# Nanobody design against a DUF4440 domain-containing protein

The target was a DUF4440 domain-containing protein from Gammaproteobacteria.

Target sequence: MSDLSDIKKTREHWYTAYFQGDTDVLQKIEASDFYVTSPKGKEDRVTRYDTIKQAMEKGKWFKTSITLEEDALEYLLNDRKAMVLGHGRTIENGAPLLEMAFEEKWVKSKSGWQVQALHLNKVS

Starting nanobody, numbered sequentially along the chain: EVQLVESGGGLVQAGGSLRLSCVASGIIISTRVMAWYRQPPGNERDWVATIREDDIFYADSVKGRFTVSRDNAKNTLYLQMNSLEPEDTATYYCWDHYNKIWGQGTLVTVSS

A model of the two together, with the target as the first chain:
């Protein structure tokens, strides 16, 4: 498979695992130094997985009525790096919520493509 | 208010060089995904290059000839264009991914 095809497939698995709260799968796709930045600050892997696990235990992690909608997706690739850009919004009960500009940094490792960073910003 | 102002375009002979500038206000370019696009006459805009921090990506058609850089003190993005070809003739635009904002463009004409 081409690098582009591999990233697209891995990215689909990444989203599925996230919305399912499957931190075992997330741990395989997200790099060991993975982090998220957002208007609320920076979150590392340990904090992210703890948050997901706690929400799953309380039955408060995403329900089937929530989906992700994206537009203007762009994939930019070098030999060992990629960037995925776009705008995304969650859809809850058929209604769109807050739209965010996002960028993802992907790196090619010996085990395949991994996501190293996710940056979320409000569209001003 | 976010503004992007491109400059440095002009007429150049094939094989020549130009450096374009994009001066930004209302944002800090060092924290943004910034890009160069170009629109050849009568055609749609084509992606040229994108920069985020030290990560830089180029379209295949410009790799090895074009270089993106920035000057954070001047809040300015640059496009160094070398070995120009007539096919590089286009209006060149600066783009801010987060705000979906274009500059006004600067025309580059490459004569044979």
């Amino acid at each position: 498979m081409s690098d582009l095809s591999d990233i697209k497939k891995t990215r689909e698995h990444w989203y599925t695992a996230y919305f399912q709260g499957d931190t075992d799968v997330l741990q395989k796709i997200e790099a060991s130094d993975f982090y998220v930045t957002s208007p609320k600050g920076k979150e590392d892997r340990v904090t992210r997985y703890d948050t997901i696990k706690q929400a799953m235990e309380k039955g408060k992690w995403f329900k089937t009525s929530i989906t992700l909608e994206e537009d203007a997706l762009e994939y930019l690739l070098n030999d060992r790096k990629a960037m995925v850009l776009g705008h995304g919004r969650t859809i809850e009960n058929g209604a769109p919520l807050l739209e965010m500009a996002f960028e993802e940094k992907w790196v090619k490792s010996k085990s395949g493509w991994q996501v190293q960073a996710l940056h979320l910003n409000k569209v001003s | 208010e976010v503004q992007l102002v491109e400059s440095g375009g002009g007429l150049v002979q094939a094989g020549g060089s130009l450096r374009l500038s994009c001066v930004a206000s209302g944002i800090i370019i060092s924290t943004r995904v910034m890009a160069w696009y170009r629109q050849p006459p009568g055609n749609e805009r084509d992606w040229v290059a994108t920069i985020r921090e030290d990560d830089i990506f180029y379209a295949d058609s410009v790799k090895g000839r074009f270089t993106v850089s920035r000057d954070n003190a001047k809040n300015t993005l640059y496009l160094q264009m070398n070995s120009l070809e007539p096919e590089d003739t286009a209006t060149y635009y600066c783009w801010d991914h987060y705000n979906k904002i274009w500059g006004q463009g600067t025309l580059v004409t490459v004569s044979s």

All structures and effects on binding described here were computed, and none was measured in a laboratory.

## CDR1 and CDR2 on the target's strands

Trial 1 mutated the binder's Val33 to Lys. In CDR1, the valine had rested against the target's Leu85 and Glu103. With this mutation, predicted affinity fell steeply from that of the starting design. No reliable binding pose emerged. Despite the nearby glutamate, a long, charged side chain probably fitted poorly where a compact one had met the leucine.

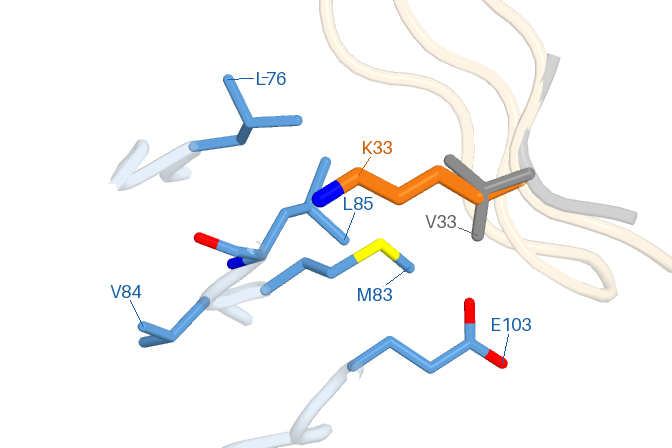
Val33 to Lys, overlaid on the earlier pose near Leu85 and Glu103, with the old side chain gray, the new one orange and target residues blue. Each close-up shows one of several predicted models, with close polar atoms joined by dashes; the text goes by what most predictions agree on, which may be fewer bonds.

Trial 2 changed the binder's Phe57 to Asn. This CDR2 ring had lain across the target's Leu76, Leu77, Asn78, Lys81, Ala82 and Met83. The variant was modelled as far worse than the running best. It could not be placed with confidence, plausibly because a small amide could not cover this largely nonpolar patch.

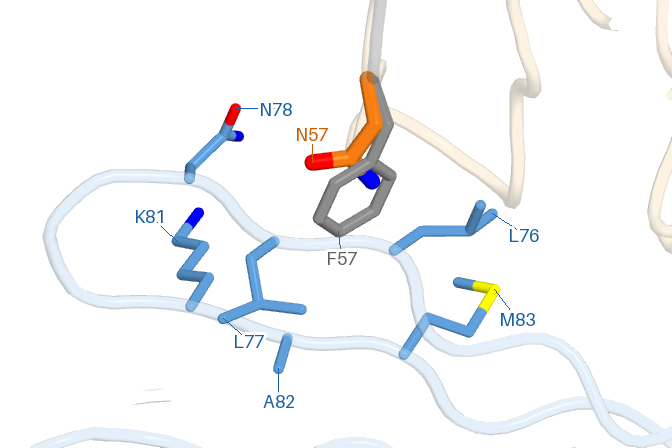
Phe57 to Asn, overlaid on the earlier pose beside the target's Leu76, Leu77, Ala82 and Met83.

Trial 3 combined Val33 to Tyr with Arg52 to Gln. The valine had touched the target's Leu85 and Glu103, while Arg52, in CDR2, had contacted Met83, formed a salt bridge with Glu103 and hydrogen-bonded to His119. The predicted interaction suffered badly. No dependable pose remained, and crowding at 33, the lost charge at 52, or both could have been responsible.

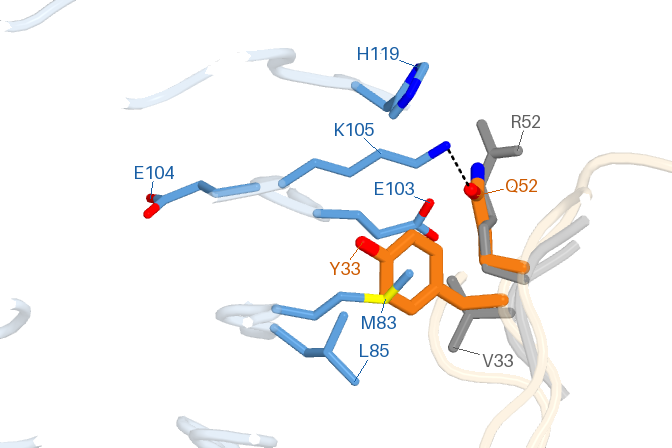
Val33 to Tyr and Arg52 to Gln, with the target's Met83, Leu85, Glu103 and His119.

Trial 4 tested Arg52 to Gln alone, removing the same partner of the target's Met83, Glu103 and His119. Expected affinity dropped. Glutamine kept Met83 and hydrogen-bonded to Glu103, but lost the salt bridge and His119. A new salt bridge from the binder's Glu53 to the target's Lys105 apparently did not compensate. The milder loss suggested that Tyr33 had added to the damage in trial 3.

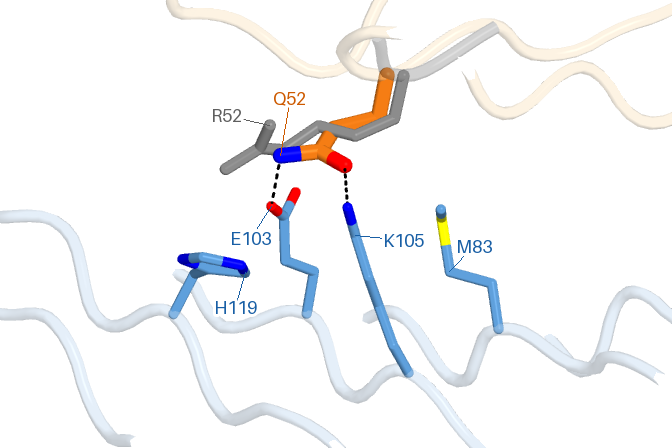
Arg52 to Gln, with the target's Met83, Glu103, Lys105 and His119.

Trial 5 mutated Val33 to Ile, slightly enlarging the side chain that met the target's Leu85 and Glu103. The prediction came out far below the running best. Again there was no trustworthy pose. Since even one added carbon was poorly tolerated, the site seemed to demand a close fit, though no contacts were available to confirm this.

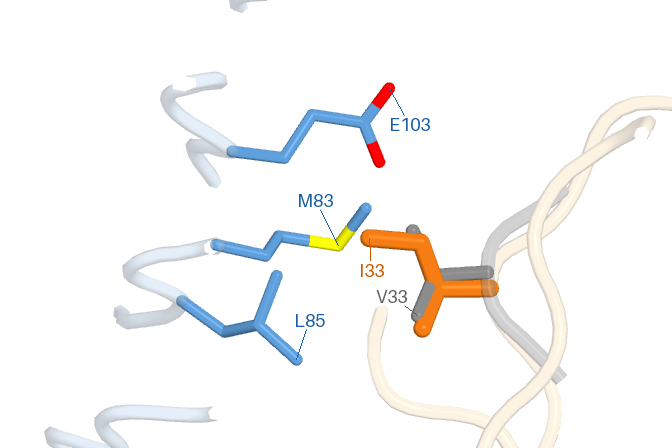
Val33 to Ile, with the target's Met83, Leu85 and Glu103.

Trial 6 changed Asp55 to Trp in CDR2. The aspartate had formed salt bridges with the target's Lys81 and Lys105. The modelled interaction benefited, and this variant became the running best. Tryptophan lay against both lysines as well as Met83, Trp106 and Val107. The binder's Glu53 paired with Lys105, although Arg52 also came close to that like charge. Lysine has a long hydrocarbon stem, and covering those stems and their nonpolar neighbours was probably worth more than the original charge pairs.

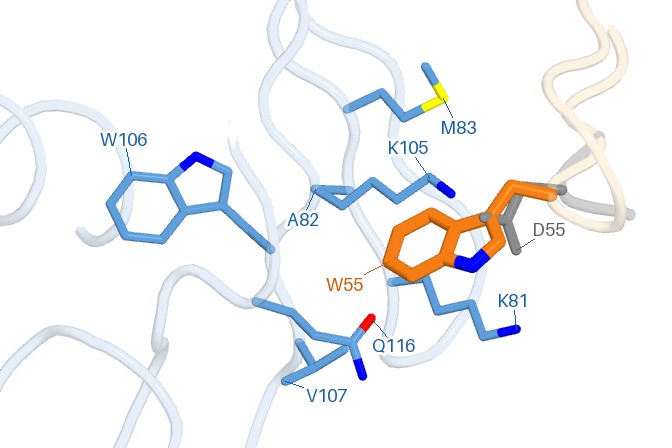
Asp55 to Trp, with the target's Lys81, Met83, Lys105, Trp106 and Val107.

## CDR3 contacts and the CDR2 aromatic patch

Trial 7 paired Phe57 to Tyr with Tyr98 to Glu. Phe57 had covered the target's patch from Leu76 to Met83. Tyr98, in CDR3, had touched Ala101 and Asn121 and hydrogen-bonded to Glu103 and Asn121, with a backbone bond to His87. With both mutations, predicted affinity fell sharply. Tyr57 lost Lys81, while Glu98 gave up the bonds to Glu103 and Asn121 and put a negative charge near Glu103. Repulsion was a likely contributor, but this trial could not separate the mutations.

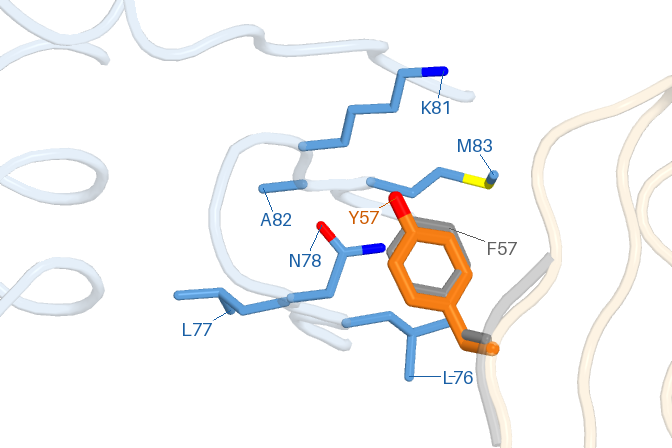
Phe57 to Tyr, one of the two mutations, with the target's Leu76, Asn78, Lys81 and Met83.

Trial 8 mutated Lys100 to Phe in CDR3, where the lysine had leaned on the target's His87. The result was computed to be worse than the running best. The ring kept His87 and reached Ala72, but the binder's His97 lost a hydrogen bond to the backbone of the target's Gly86. The bulkier group may have disturbed the loop's seating.

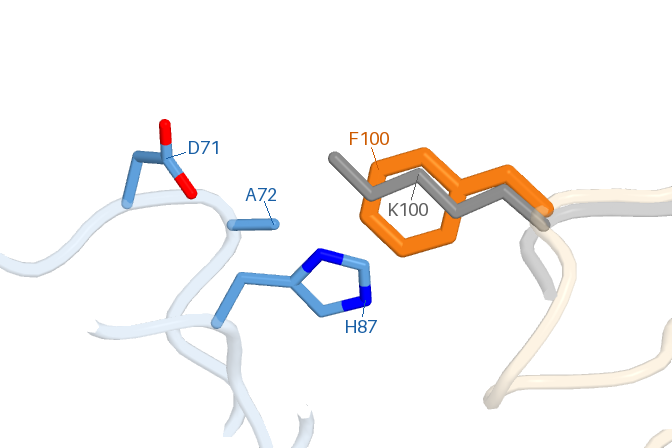
Lys100 to Phe, with the target's Asp71, Ala72 and His87.

Trial 9 tested Phe57 to Tyr alone, adding a hydroxyl to the ring on the target's Leu76 to Met83 patch. The predicted interaction suffered. Tyrosine traded packing against Lys81 for a hydrogen bond to its backbone, and the binder's Trp55 picked up Ala82. The hydroxyl may have cost more to bury than its bond returned. The larger loss in trial 7 suggested that Glu98 had done additional harm.

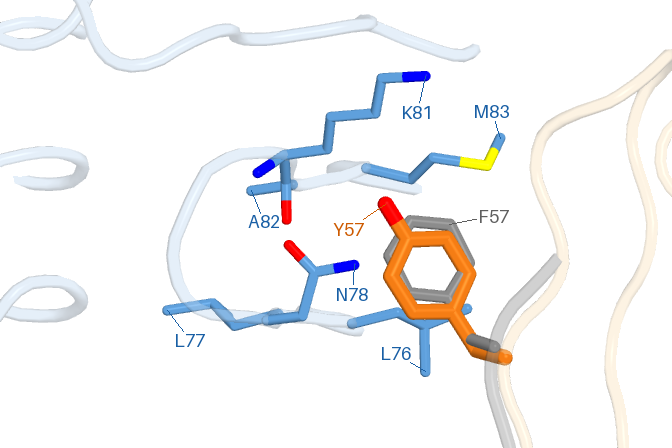
Phe57 to Tyr, with the target's Leu76, Leu77, Lys81, Ala82 and Met83.

Trial 10 combined His97 to Lys with Asn99 to Leu in CDR3. The histidine had touched the target's Leu85, Gly86 and His87 and made hydrogen bonds involving the backbone at Gly86, His87 and Phe102. Asn99 had bonded to the target's Ser124. Expected affinity held about steady, and the running best was retained. Lys97 kept Leu85 and formed a salt bridge with Glu74, Leu99 found no stable partner, and the binder's Lys100 left His87. The new charge pair may have offset the lost contacts.

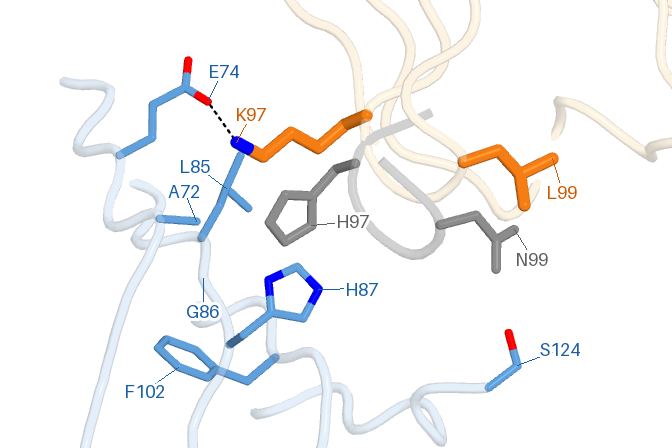
His97 to Lys and Asn99 to Leu, with the target's Glu74, Leu85, His87 and Ser124.

Trial 11 changed Trp55 to Gln, replacing the ring that covered the target's Lys81, Met83, Lys105, Trp106 and Val107. The variant was predicted to bind far less well than the running best. It yielded no convincing pose. Glutamine offered neither tryptophan's broad surface nor aspartate's charge, which could explain why it served less well than either.

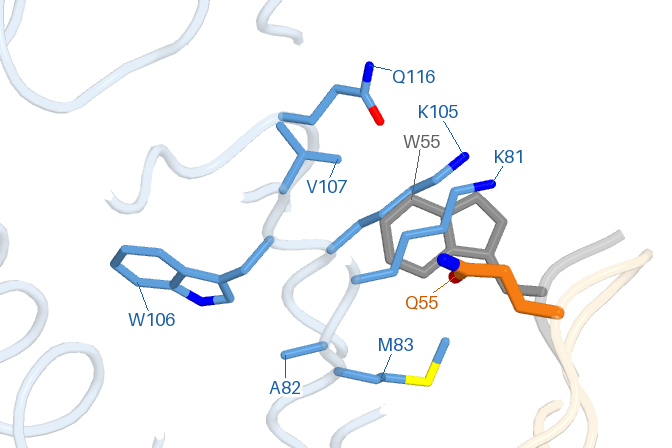
Trp55 to Gln, with the target's Lys81, Met83, Lys105 and Val107.

Trial 12 mutated His97 to Phe, at the position that lay on the target's Leu85, Gly86 and His87 and bonded to the nearby backbone. The modelled interaction improved, making this the running best, now with Trp55 and Phe97. Phenylalanine kept the packing without any of the hydrogen bonds. A nonpolar ring probably suited the leucine and the flat surface over the glycine, and it needed no polar partners.

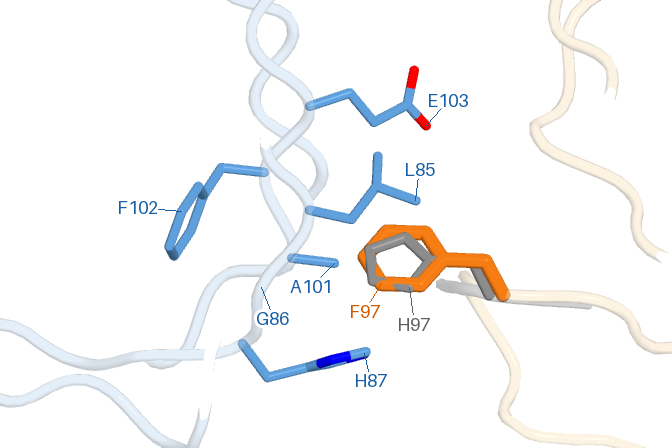
His97 to Phe, with the target's Leu85, Gly86, His87 and Phe102.

## Around Lys105 and Gly86 of the target

Trial 13 changed Trp55 to Met. In the running best, the tryptophan had contacted the target's Lys81, Met83, Lys105 and Val107. With methionine there, computed affinity declined. It no longer reached Val107, the binder's Glu53 lost its salt bridge to Lys105, and Phe57 lost Lys81. The binder's Lys100 did pair with the target's Asp71, and Arg52 was no longer close to Lys105. A flexible nonpolar chain seemed only a partial substitute for the wide, rigid ring.

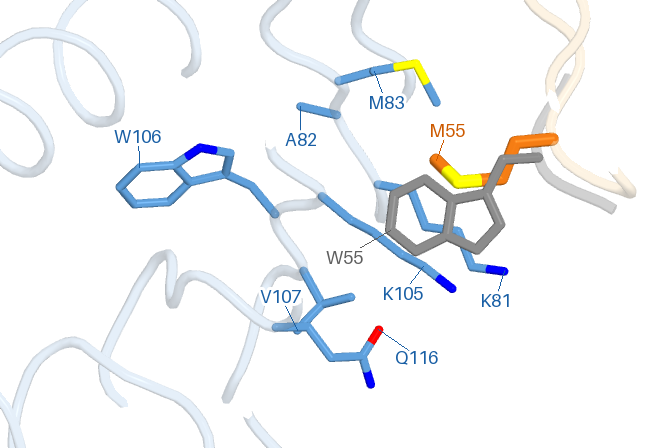
Trp55 to Met, with the target's Lys81, Met83, Lys105 and Val107.

Trial 14 paired Glu53 to Leu with Tyr98 to Trp. Glu53, in CDR2, had formed the salt bridge with the target's Lys105, while Tyr98 had touched Ala101 and Asn121 and bonded to the Lys122 backbone. The pair was predicted to be worse than the running best. Leu53 made no lasting contact, and the binder's Arg52 stopped packing against Glu103. Trp98 kept Asn121 and Lys122 and made a backbone bond to His87, but lost Ala101. Either mutation could have caused the decline.

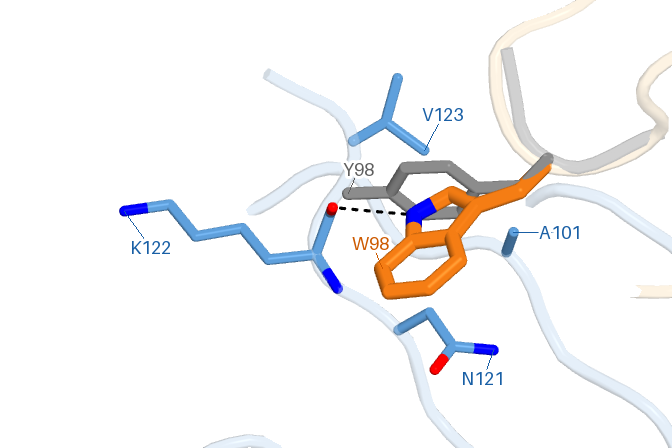
Tyr98 to Trp, one of the two mutations, with the target's Ala101, Asn121 and Lys122.

Trial 15 mutated Phe97 to Tyr, where the ring had sat on the target's Leu85, Gly86 and His87. The expected interaction suffered. Tyrosine hydrogen-bonded to the Gly86 backbone but packed only against Leu85, and the binder's Lys100 lost His87. Accommodating the hydroxyl may have shifted the ring off the strand.

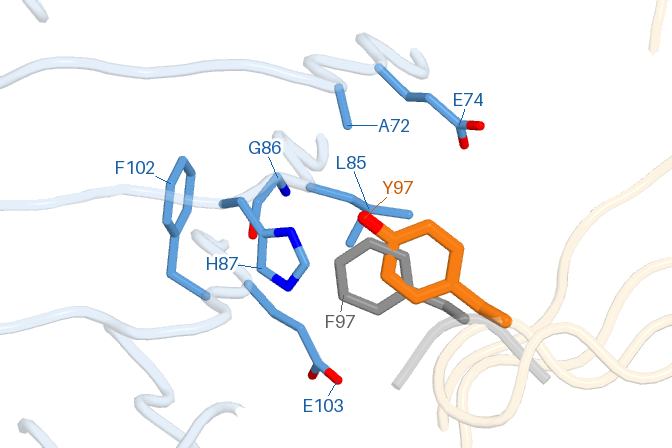
Phe97 to Tyr, with the target's Leu85, Gly86 and His87.

Trial 16 combined Arg52 to His with Asn99 to Phe. The arginine had touched the target's Met83 and formed a salt bridge with Glu103, but sat near the positive Lys105. Asn99 by then had no consistent partner. With these mutations, predicted affinity rose, and both entered the running best. His52 hydrogen-bonded to Glu103 and Lys105 and packed against them and His119, while Phe99 made no persistent contact. Histidine may have bridged the opposite charges without arginine's repulsion, while reaching His119 as glutamine had not. Neither mutation was tested alone, so the credit could not be assigned.

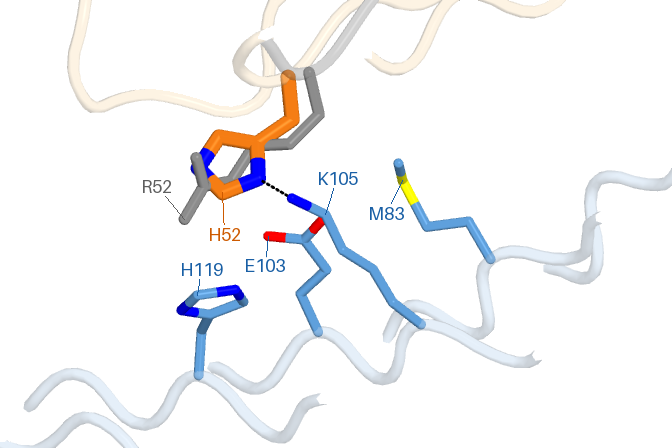
Arg52 to His, one of the two mutations, with the target's Glu103, Lys105 and His119.

## The Leu76 and Leu85 patches of the target

Trial 17 changed Phe57 to Met. The ring had covered the target's Leu76, Leu77, Lys81, Ala82 and Met83. The variant was modelled as much worse than the running best. Methionine lost Leu76, the binder's His52 lost Glu103, and Glu53 lost Lys105. New contacts from the binder's Val33, Trp47 and Tyr58 to the target's Met83, Leu77 and Asn78, respectively, suggested a shifted interface. The phenyl ring had probably helped to position all of CDR2.

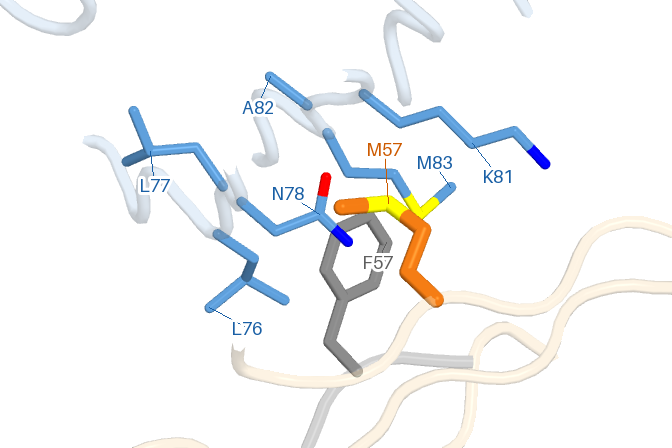
Phe57 to Met, with the target's Leu76, Leu77, Lys81 and Met83.

Trial 18 paired Phe57 to Tyr with Phe97 to His. The rings had occupied the target's Leu76 to Met83 patch and its Leu85 to His87 stretch, respectively. The predicted interaction weakened. Tyr57 bonded to the Lys81 backbone and touched Asn78 but stopped packing against Lys81 and Ala82, while His97 recovered its earlier hydrogen bonds. The binder's Trp55 gained Ala82 and Lys100 paired with Asp71, but Tyr98 lost its bond to Asn121. The outcome agreed with the separate comparisons favouring phenylalanine at each position.

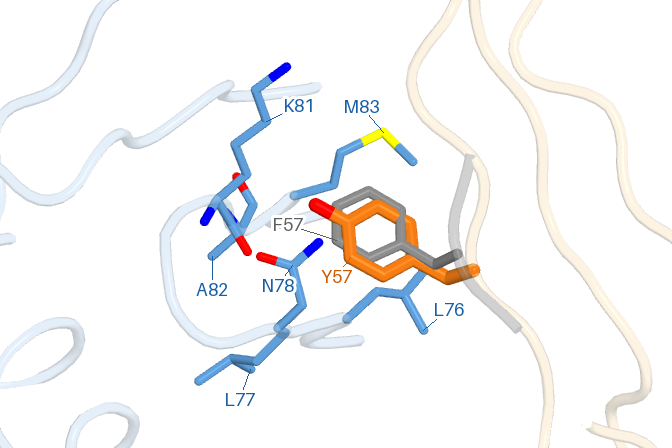
Phe57 to Tyr, one of the two mutations, with the target's Leu76, Asn78, Lys81 and Met83.

## The resulting interface

The best design overall came from trial 16 and carried Arg52 to His, Asp55 to Trp, His97 to Phe and Asn99 to Phe. It had a confidently modelled interface and was predicted to bind far better than the starting nanobody.

Final sequence: EVQLVESGGGLVQAGGSLRLSCVASGIIISTRVMAWYRQPPGNERDWVATIHEDWIFYADSVKGRFTVSRDNAKNTLYLQMNSLEPEDTATYYCWDFYFKIWGQGTLVTVSS

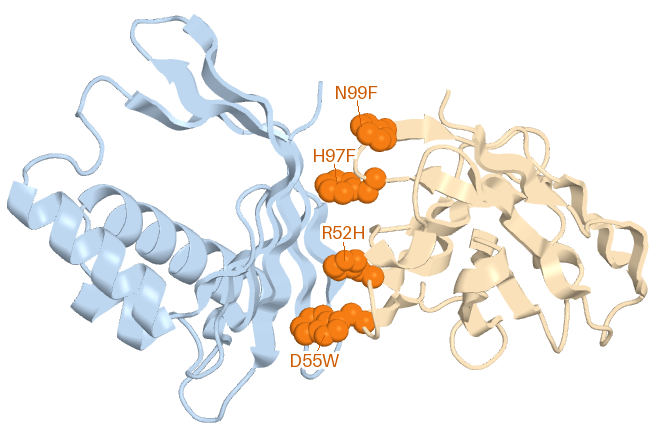
The whole final complex, with the target pale blue, the binder pale orange and side chains that differ from the start as orange spheres.

The predictions favoured aromatic side chains laid across the target's strands: Trp55 over Lys81, Met83, Lys105 and Val107, Phe57 over the Leu76 to Met83 patch, and Phe97 over Leu85, Gly86 and His87. The binder's framework residues Trp47 and Thr50 also covered Leu76, and compact Val33 was the preferred fit against Leu85 and Glu103.

Around the target's Glu103 and Lys105, the favoured design had polar partners in His52 and Glu53, although His52 was only assessed together with Phe99. It also kept Tyr98 against the target's Ala101 and Asn121, and Lys100 against His87.

The predictions argued against enlarging the binder's residue 33, placing amides at 52, 55 or 57, substituting methionine for the rings at 55 or 57, adding a hydroxyl at 57 or 97, and putting phenylalanine at 100. An acid at 98, beside the target's Glu103, also appeared unfavourable. At 55 and 97, broad nonpolar packing was predicted to be worth more than the salt bridges or hydrogen bonds it replaced.